Substitutions in a minibinder against a Bdellovibrio RelE/ParE toxin

The target was a type II toxin-antitoxin system RelE/ParE family toxin from Bdellovibrio.

Target sequence: MIVNLQSLQIVQMDSFKKELLAFPNSTKEDLFSLIVEFLSGRRLPPTDLKIIRLNKNTRIVEFKVKDNHGNWRAISTVFQGKYLVFVYAFHKKSQKLLQKDKELIISRIARINL

Starting minibinder: DEEEKEEERLERVKAFKKLAKALIKFAESFPSSSSDSDKEDDERLLERVFKIILKFIAVMKREALEAREVRRQ

Co-folded model of the target and the binder:
């Protein structure tokens, strides 16, 4: 991987912060553990993290938490090789990332202002 | 050479400090409550998150020491 994960700065969009409020505290703790593991450079299994290419110029890092409250997702992207920007948090109701979710993510990434 | 190795060590220390600071800043958004009972639950969440950060710091320090030992062998 050409990006040094340990040097990334973490940024949360305001919309992500509001959405994260809906996560149970135990889910927030589990998510935090995954973020720590990712930024430390350790590999995570596909059940915890996926890297998804949405289009030619856009990749996202999808953090996945499954617990007794459900299936939770935190969507992020590496911006300018310097920032890990969290753009969307949600309680996943389906097996696949829906088209409307992809469009929302792309729209939010386009509005990153750093 | 020794100067290059010291510069690499200093850069790892800088990256480590930056990462720990970023993790703390990220965790600052976790409290969500305005009620007294929810505040206690949020405080317990922050304590658990802080313990995760401390464990991460300890692991990173141990791995740095082990990497130096391997290189000397």
């Amino acid at each position: 991987m050409i990006v040094n994960l340990q040097s990334l700065q973490i940024v949360q969009m305001d919309s992500f912060k509001k959405e994260l409020l809906a996560f149970p505290n135990s889910t927030k703790e589990d998510l935090f553990s995954l973020i720590v593991e990712f930024l430390s450079g350790r590999r995570l299994p596909p059940t915890d993290l996926k890297i998804i290419r949405l289009n030619k110029n856009t990749r996202i890092v999808e953090f996945k938490v499954k617990d007794n409250h459900g299936n939770w997702r935190a969507i992020s992207t590496v911006f300018q090789g310097k920032y890990l920007v969290f753009v969307y948090a949600f309680h996943k109701k389906s097996q696949k990332l829906l088209q409307k979710d992809k469009e929302l993510i792309i729209s939010r990434i386009a509005r990153i202002n750093l | 050479d020794e100067e290059e190795k010291e510069e690499e060590r200093l850069e790892r220390v800088k990256a480590f400090k930056k990462l720990a600071k970023a993790l703390i800043k990220f965790a600052e958004s976790f409290p969500s409550s305005s009620s007294d009972s929810d505040k206690e639950d949020d405080e317990r969440l922050l304590e658990r998150v802080f313990k995760i950060i401390l464990k991460f710091i300890a692991v990173m320090k141990r791995e740095a020491l082990e990497a130096r030992e391997v290189r000397r062998q």

All structures and binding outcomes described here were computed, not measured.

The first candidate carried A64V, in the binder's second helix, and it outperformed the starting design in silico. Neither alanine nor valine kept up any contact with the target, so the contacts did not explain the gain. The candidate became the current lead.

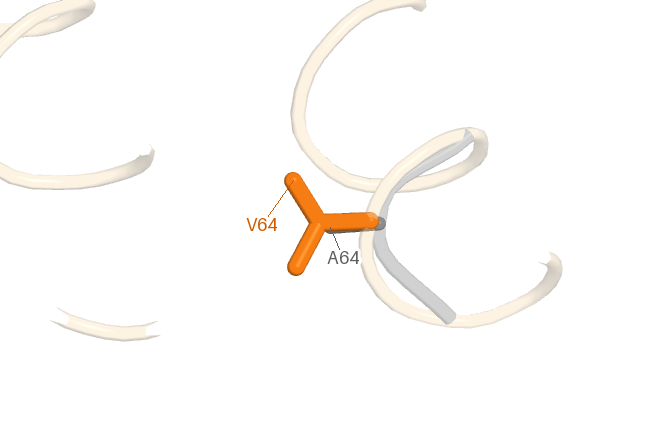
A64V, with no target residue near enough to draw; in the close-ups, old side chains are gray, new ones orange and target residues blue. Here and below, any dashes link polar atoms that lie close in one sampled model; the text counts only contacts that most of the models share.

F16V, in the binder's first helix, was predicted to be very harmful. The phenylalanine had rested against target Q6, and with valine there the binder could no longer be placed on the target with confidence. That was a heavy cost for so modest a contact, suggesting that the large ring might also support the binder's own fold. The substitution was dropped.

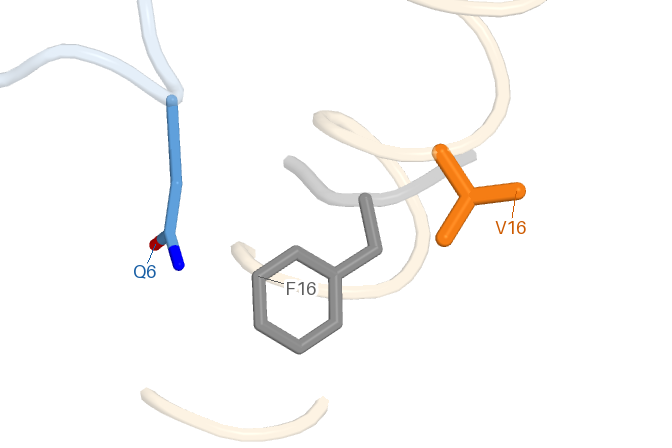
F16V laid onto the earlier design's pose, with target Q6.

With A22K, also in the first helix, the modelled interface deteriorated. The alanine had sat against I10 in a strand of the target. Lysine instead lay along target Q9 and hydrogen bonded to the backbone of target Q6, while binder F26 lost its backbone hydrogen bond to target Q12. A small side chain may let the helix settle closer to this strand than a long one does, even one that finds a polar partner. The current lead kept its alanine.

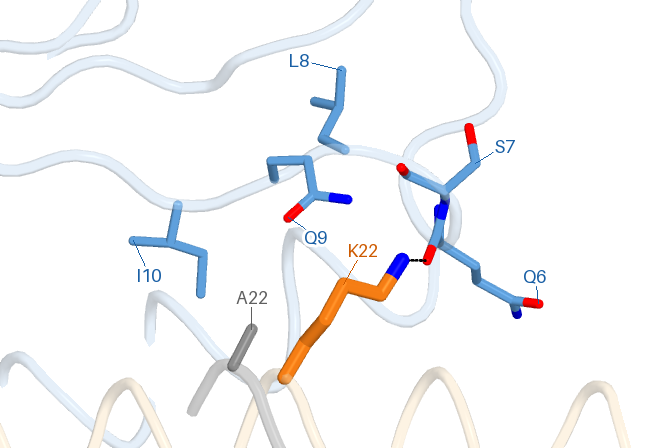
A22K beside target Q6, S7, L8, Q9 and I10.

The candidate F16N/E63I underperformed badly in silico, yielding no reliable model of the complex. Binder F16 had again been touching target Q6. Binder E63, in the second helix, had formed a salt bridge with target R42 in the starting design but had no lasting contact in the current lead. Removal of the ring was the likelier cause, given F16V, though the two effects could not be separated. Neither substitution was kept.

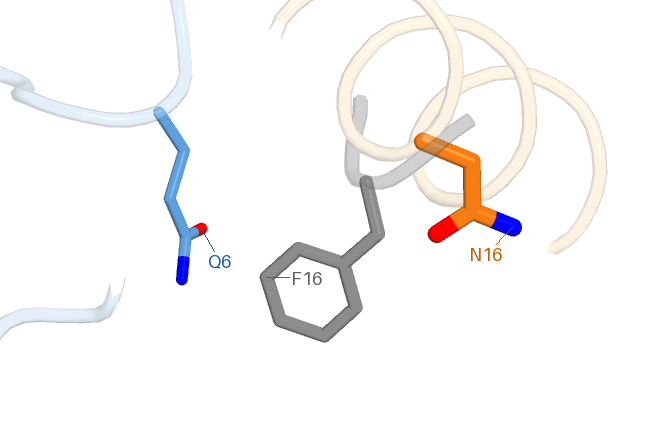
F16N laid onto the earlier design's pose, with target Q6.

F26L/V49M altered a residue in each helix, and the modelled interface improved. At binder position 26, leucine kept the phenylalanine's contacts with target I10, Q12, F32 and I35, but gave up those with target F16 and F86 and the backbone hydrogen bond to Q12. At position 49, methionine met target F32, as valine had. Elsewhere, binder F30 gained target L31, and binder L23 lost touch with target I10 and F32.

A smaller residue on one helix and a longer, more flexible one on the other may have fitted better around target F32, though neither could be credited alone. Both joined A64V in the current lead.

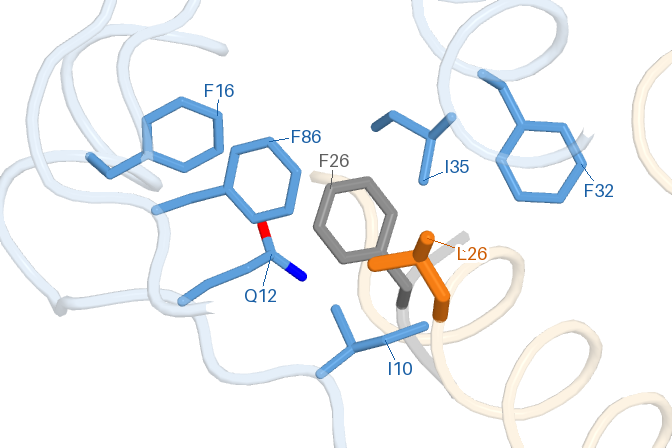
F26L among target I10, Q12, F16, F32, I35 and F86.

Next came F16T, which was predicted to be severely harmful. In the current lead, binder F16 only grazed target Q6, yet threonine left the complex without a dependable arrangement. Valine, asparagine and threonine differ in polarity, but all are much smaller than phenylalanine and none is aromatic. Lost bulk within the binder therefore seemed a better explanation than lost contact with the target, and F16 stayed.

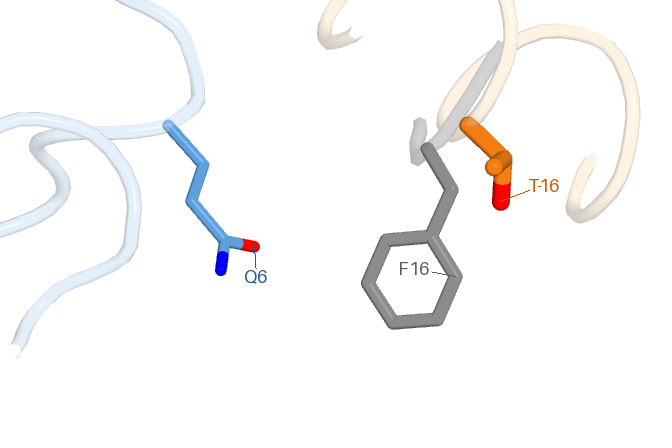
F16T laid onto the earlier design's pose, with target Q6.

The first-helix pair A22Q/L26Y underperformed the current lead in silico. Glutamine retained alanine's contact with target I10, added Q9, and hydrogen bonded to the backbone of target L8 and I10. Tyrosine touched the same target residues as leucine: I10, Q12, F32 and I35. As with A22K, new hydrogen bonds came without an overall gain. Extra length at 22 or a bulky, hydroxyl-bearing ring in the largely nonpolar site at 26 could have been responsible, and both were discarded.

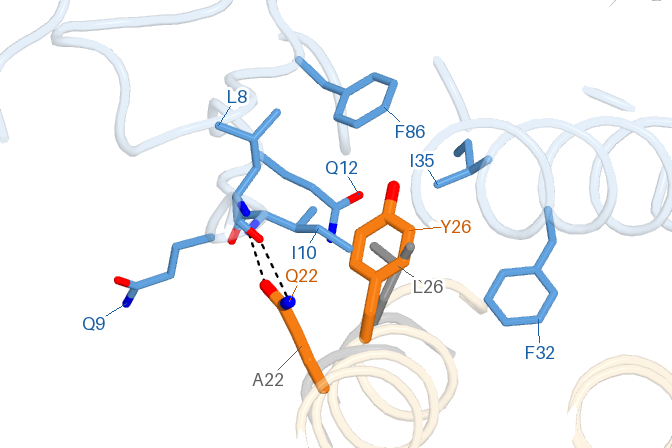
A22Q/L26Y with target L8, Q9, I10, Q12, F32, I35 and F86.

F30W, toward the end of the first helix, was predicted to be helpful. Tryptophan preserved the phenylalanine's contacts with target L20, K28, L31, F32 and I35 and added a hydrogen bond to target Q12. A backbone hydrogen bond to target K28, seen earlier in the starting design, was also present. Tryptophan offers a broad nonpolar face along with a ring NH that can donate a hydrogen bond, which plausibly suited a greasy site with a glutamine at its edge. W30 was carried into the current lead.

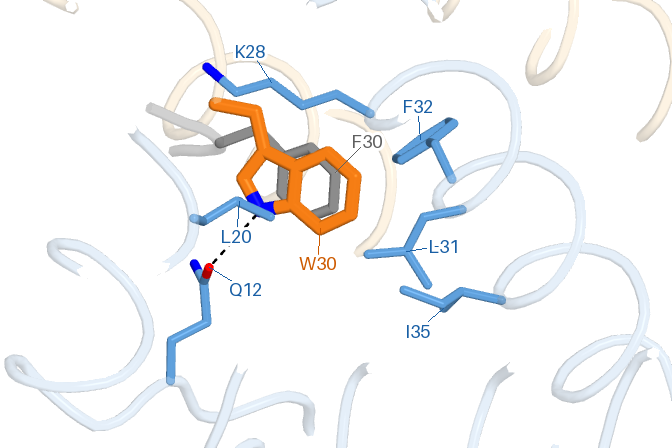
F30W among target Q12, L20, K28, L31, F32 and I35.

The modelled interface deteriorated sharply with R12L/A15E, both in the first helix. Neither arginine nor leucine at binder position 12 engaged the target consistently, and position 15 merely traded a faint contact with target Q6 for one with S7. The binder as a whole moved, however. Its W30 lost the hydrogen bonds to target Q12 and K28, and its D41 lost a backbone hydrogen bond to target N25. The damage thus appeared far from the substitutions, perhaps through a change in how the helices sat. The pair was rejected.

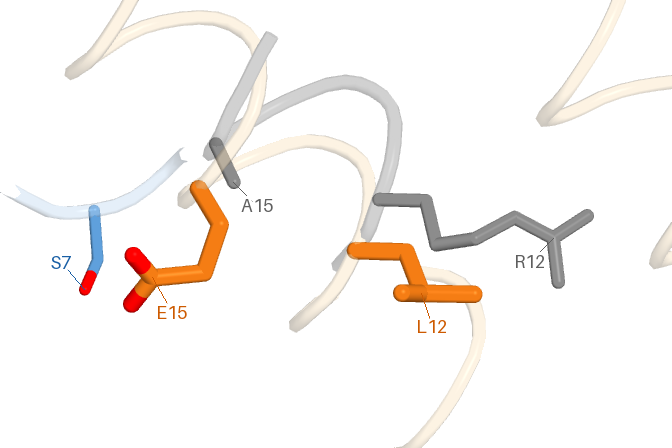
R12L/A15E, with target S7.

R48K, in the second helix, was predicted to be harmless. Like arginine, lysine lay against target E29 and formed a salt bridge with it, so a long, positively charged side chain of either kind seemed sufficient. With nothing gained, the current lead retained R48.

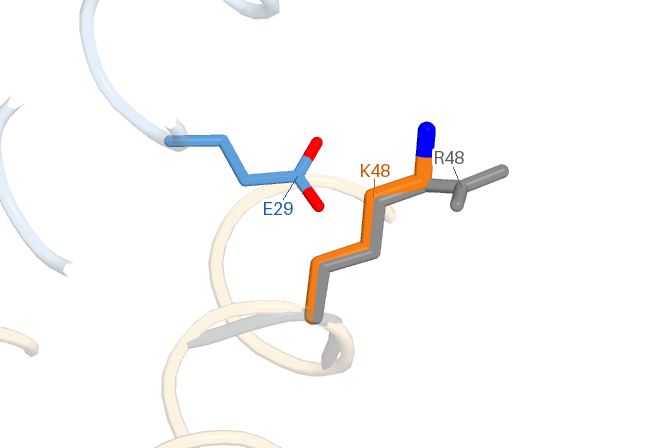
R48K beside target E29.

A15E on its own left the modelled interface about as good as before. Alanine had brushed target Q6, and glutamate brushed N4 and Q6, as might be expected at a tolerant position on the rim. This pointed to R12L, alone or in combination with A15E, as the source of the earlier decline. The glutamate was not adopted.

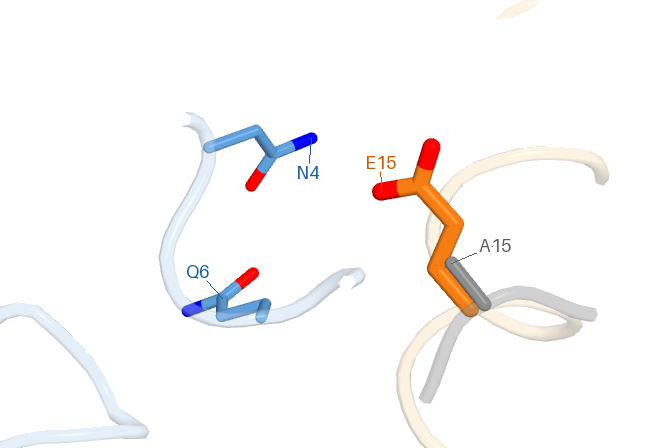
A15E near target N4 and Q6.

A candidate with V70R, near the far end of the second helix, performed on a par with the current lead in silico. Neither side chain made a persistent contact with the target, and the added charge probably just faced solvent. Valine remained.

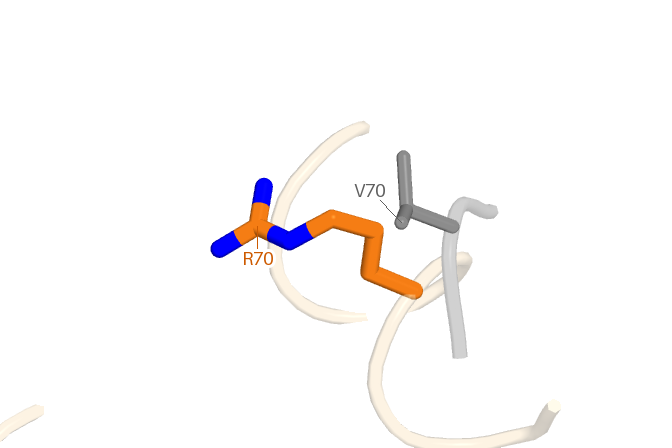
V70R, with no target residue close enough to be drawn.

Combined as A15E/V70R, those two substitutions were again predicted to be harmless. Binder E15 skimmed target N4 and Q6, where alanine had skimmed only Q6, and position 70 stayed clear of the target. Two neutral changes did not add up to a benefit, so the current lead stood.

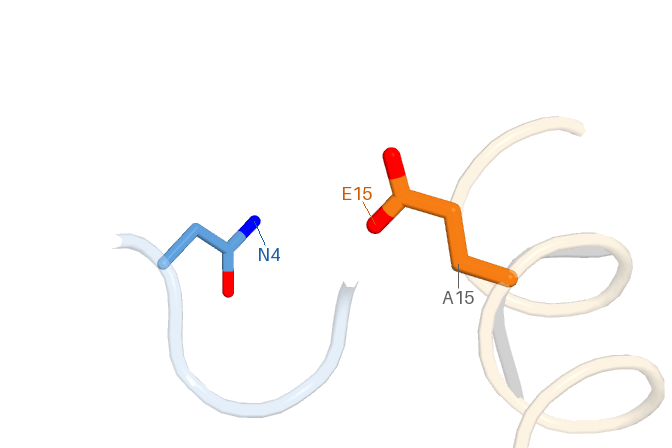
A15E from the A15E/V70R candidate, with target N4.

I57S, in the second helix, underperformed by a wide margin in silico. The isoleucine had no regular contact with the target, yet with serine no credible bound position emerged. The target contacts could not account for this. One reading is that I57 belonged to the hydrophobic core between the binder's helices, where a small polar side chain would leave a cavity. Isoleucine was retained.

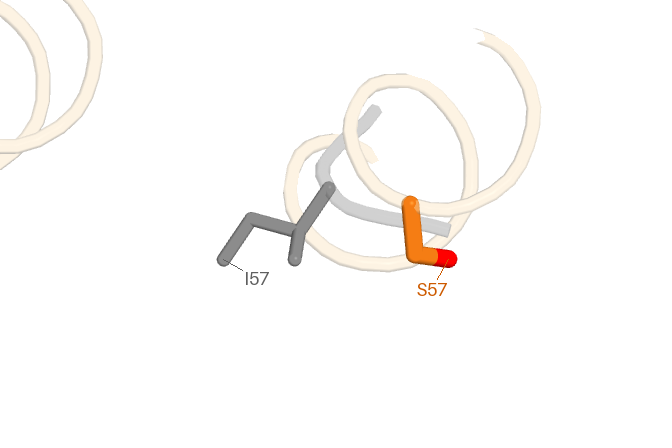
I57S laid onto the earlier design's pose, with no target residue close enough to be drawn.

After L19A in the first helix, the modelled interface deteriorated. Leucine had nestled against target Q6 and L39, whereas alanine only just reached Q6. Binder L23 picked up a contact with target L39, but binder D41 lost its backbone hydrogen bond to target N25. The neighbouring leucine apparently could not make up for the missing nonpolar bulk, and L19 was kept.

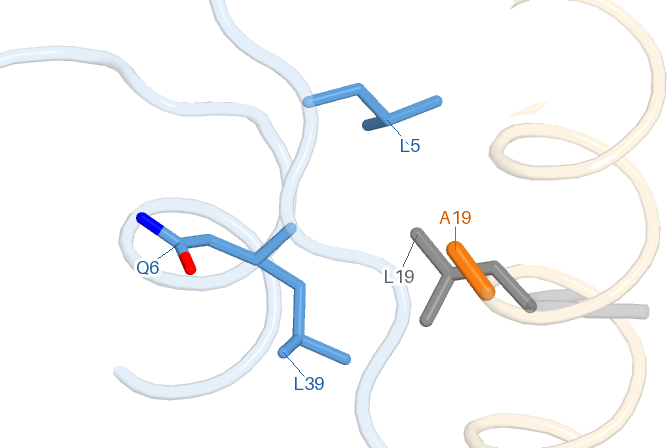
L19A with target L5, Q6 and L39.

One position along, K18N made no appreciable difference in silico. Lysine had made glancing contact with target Q9, and asparagine had no sustained contact at all. Neither that touch nor the positive charge seemed to matter much, and the current lead was unchanged.

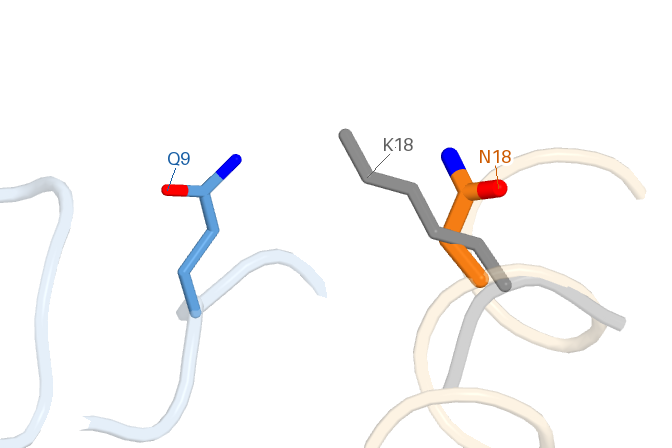
K18N near target Q9.

M49I, in the second helix, was predicted to be strongly harmful. Isoleucine still touched target F32, as methionine had, but the binder settled into a different position. The hydrogen bonds from binder W30 to target Q12 and K28 disappeared, as did the one between binder D41 and target N25. Isoleucine branches close to the backbone and may have been unable to follow methionine's flexible path. Valine is similarly branched and had served in earlier designs, but it is smaller and had different neighbours at 26 and 30. Methionine stayed.

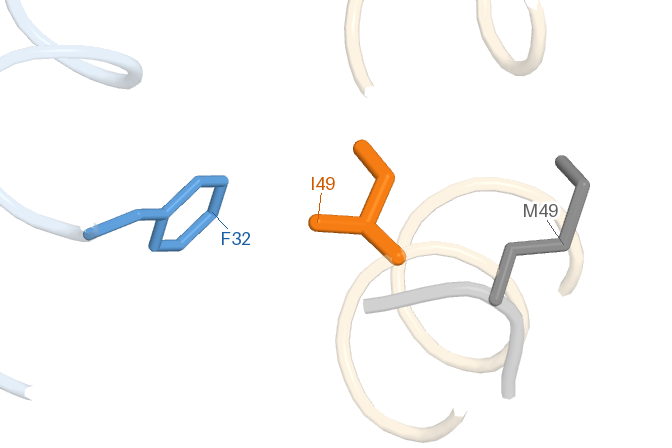
M49I beside target F32, with the old binder laid onto the new pose.

The best design overall carried F26L/F30W/V49M/A64V. It far outperformed the starting design in silico, and its interface was predicted with confidence.

Final minibinder: DEEEKEEERLERVKAFKKLAKALIKLAESWPSSSSDSDKEDDERLLERMFKIILKFIAVMKREVLEAREVRRQ

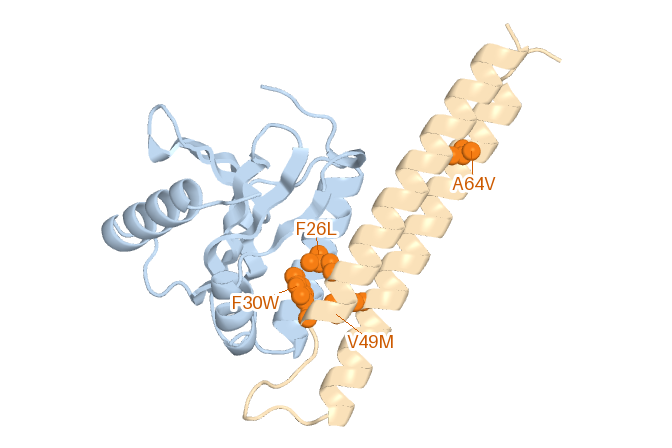
The whole final complex, with the target pale blue, the binder pale orange and the side chains that differ from the start as orange spheres.

For this target, the predictions favored a nonpolar surface built around the helical residue F32, which was contacted by binder L26, A27, W30, M49, I52 and I53. Tryptophan was preferred at 30, where it could both fill the hydrophobic site and hydrogen bond to target Q12. Leucine at 26 and methionine at 49 were favored as a pair. Binder L19, L23 and F56 extended the nonpolar surface over target V36 and L39, with leucine preferred to alanine at 19. Around the edge, binder S29 hydrogen bonded to target Q12, binder D41 and D42 did the same with target N25, and either arginine or lysine at 48 paired with target E29.

The predictions argued against long side chains at binder position 22, isoleucine at 49 and, less certainly, tyrosine at 26 and leucine at 12. They also favored keeping large hydrophobic residues at 16 and 57 and valine at 64, despite little or no contact with the target. Positions 15, 18 and 70 accepted the polar substitutions tried, but offered no predicted gain.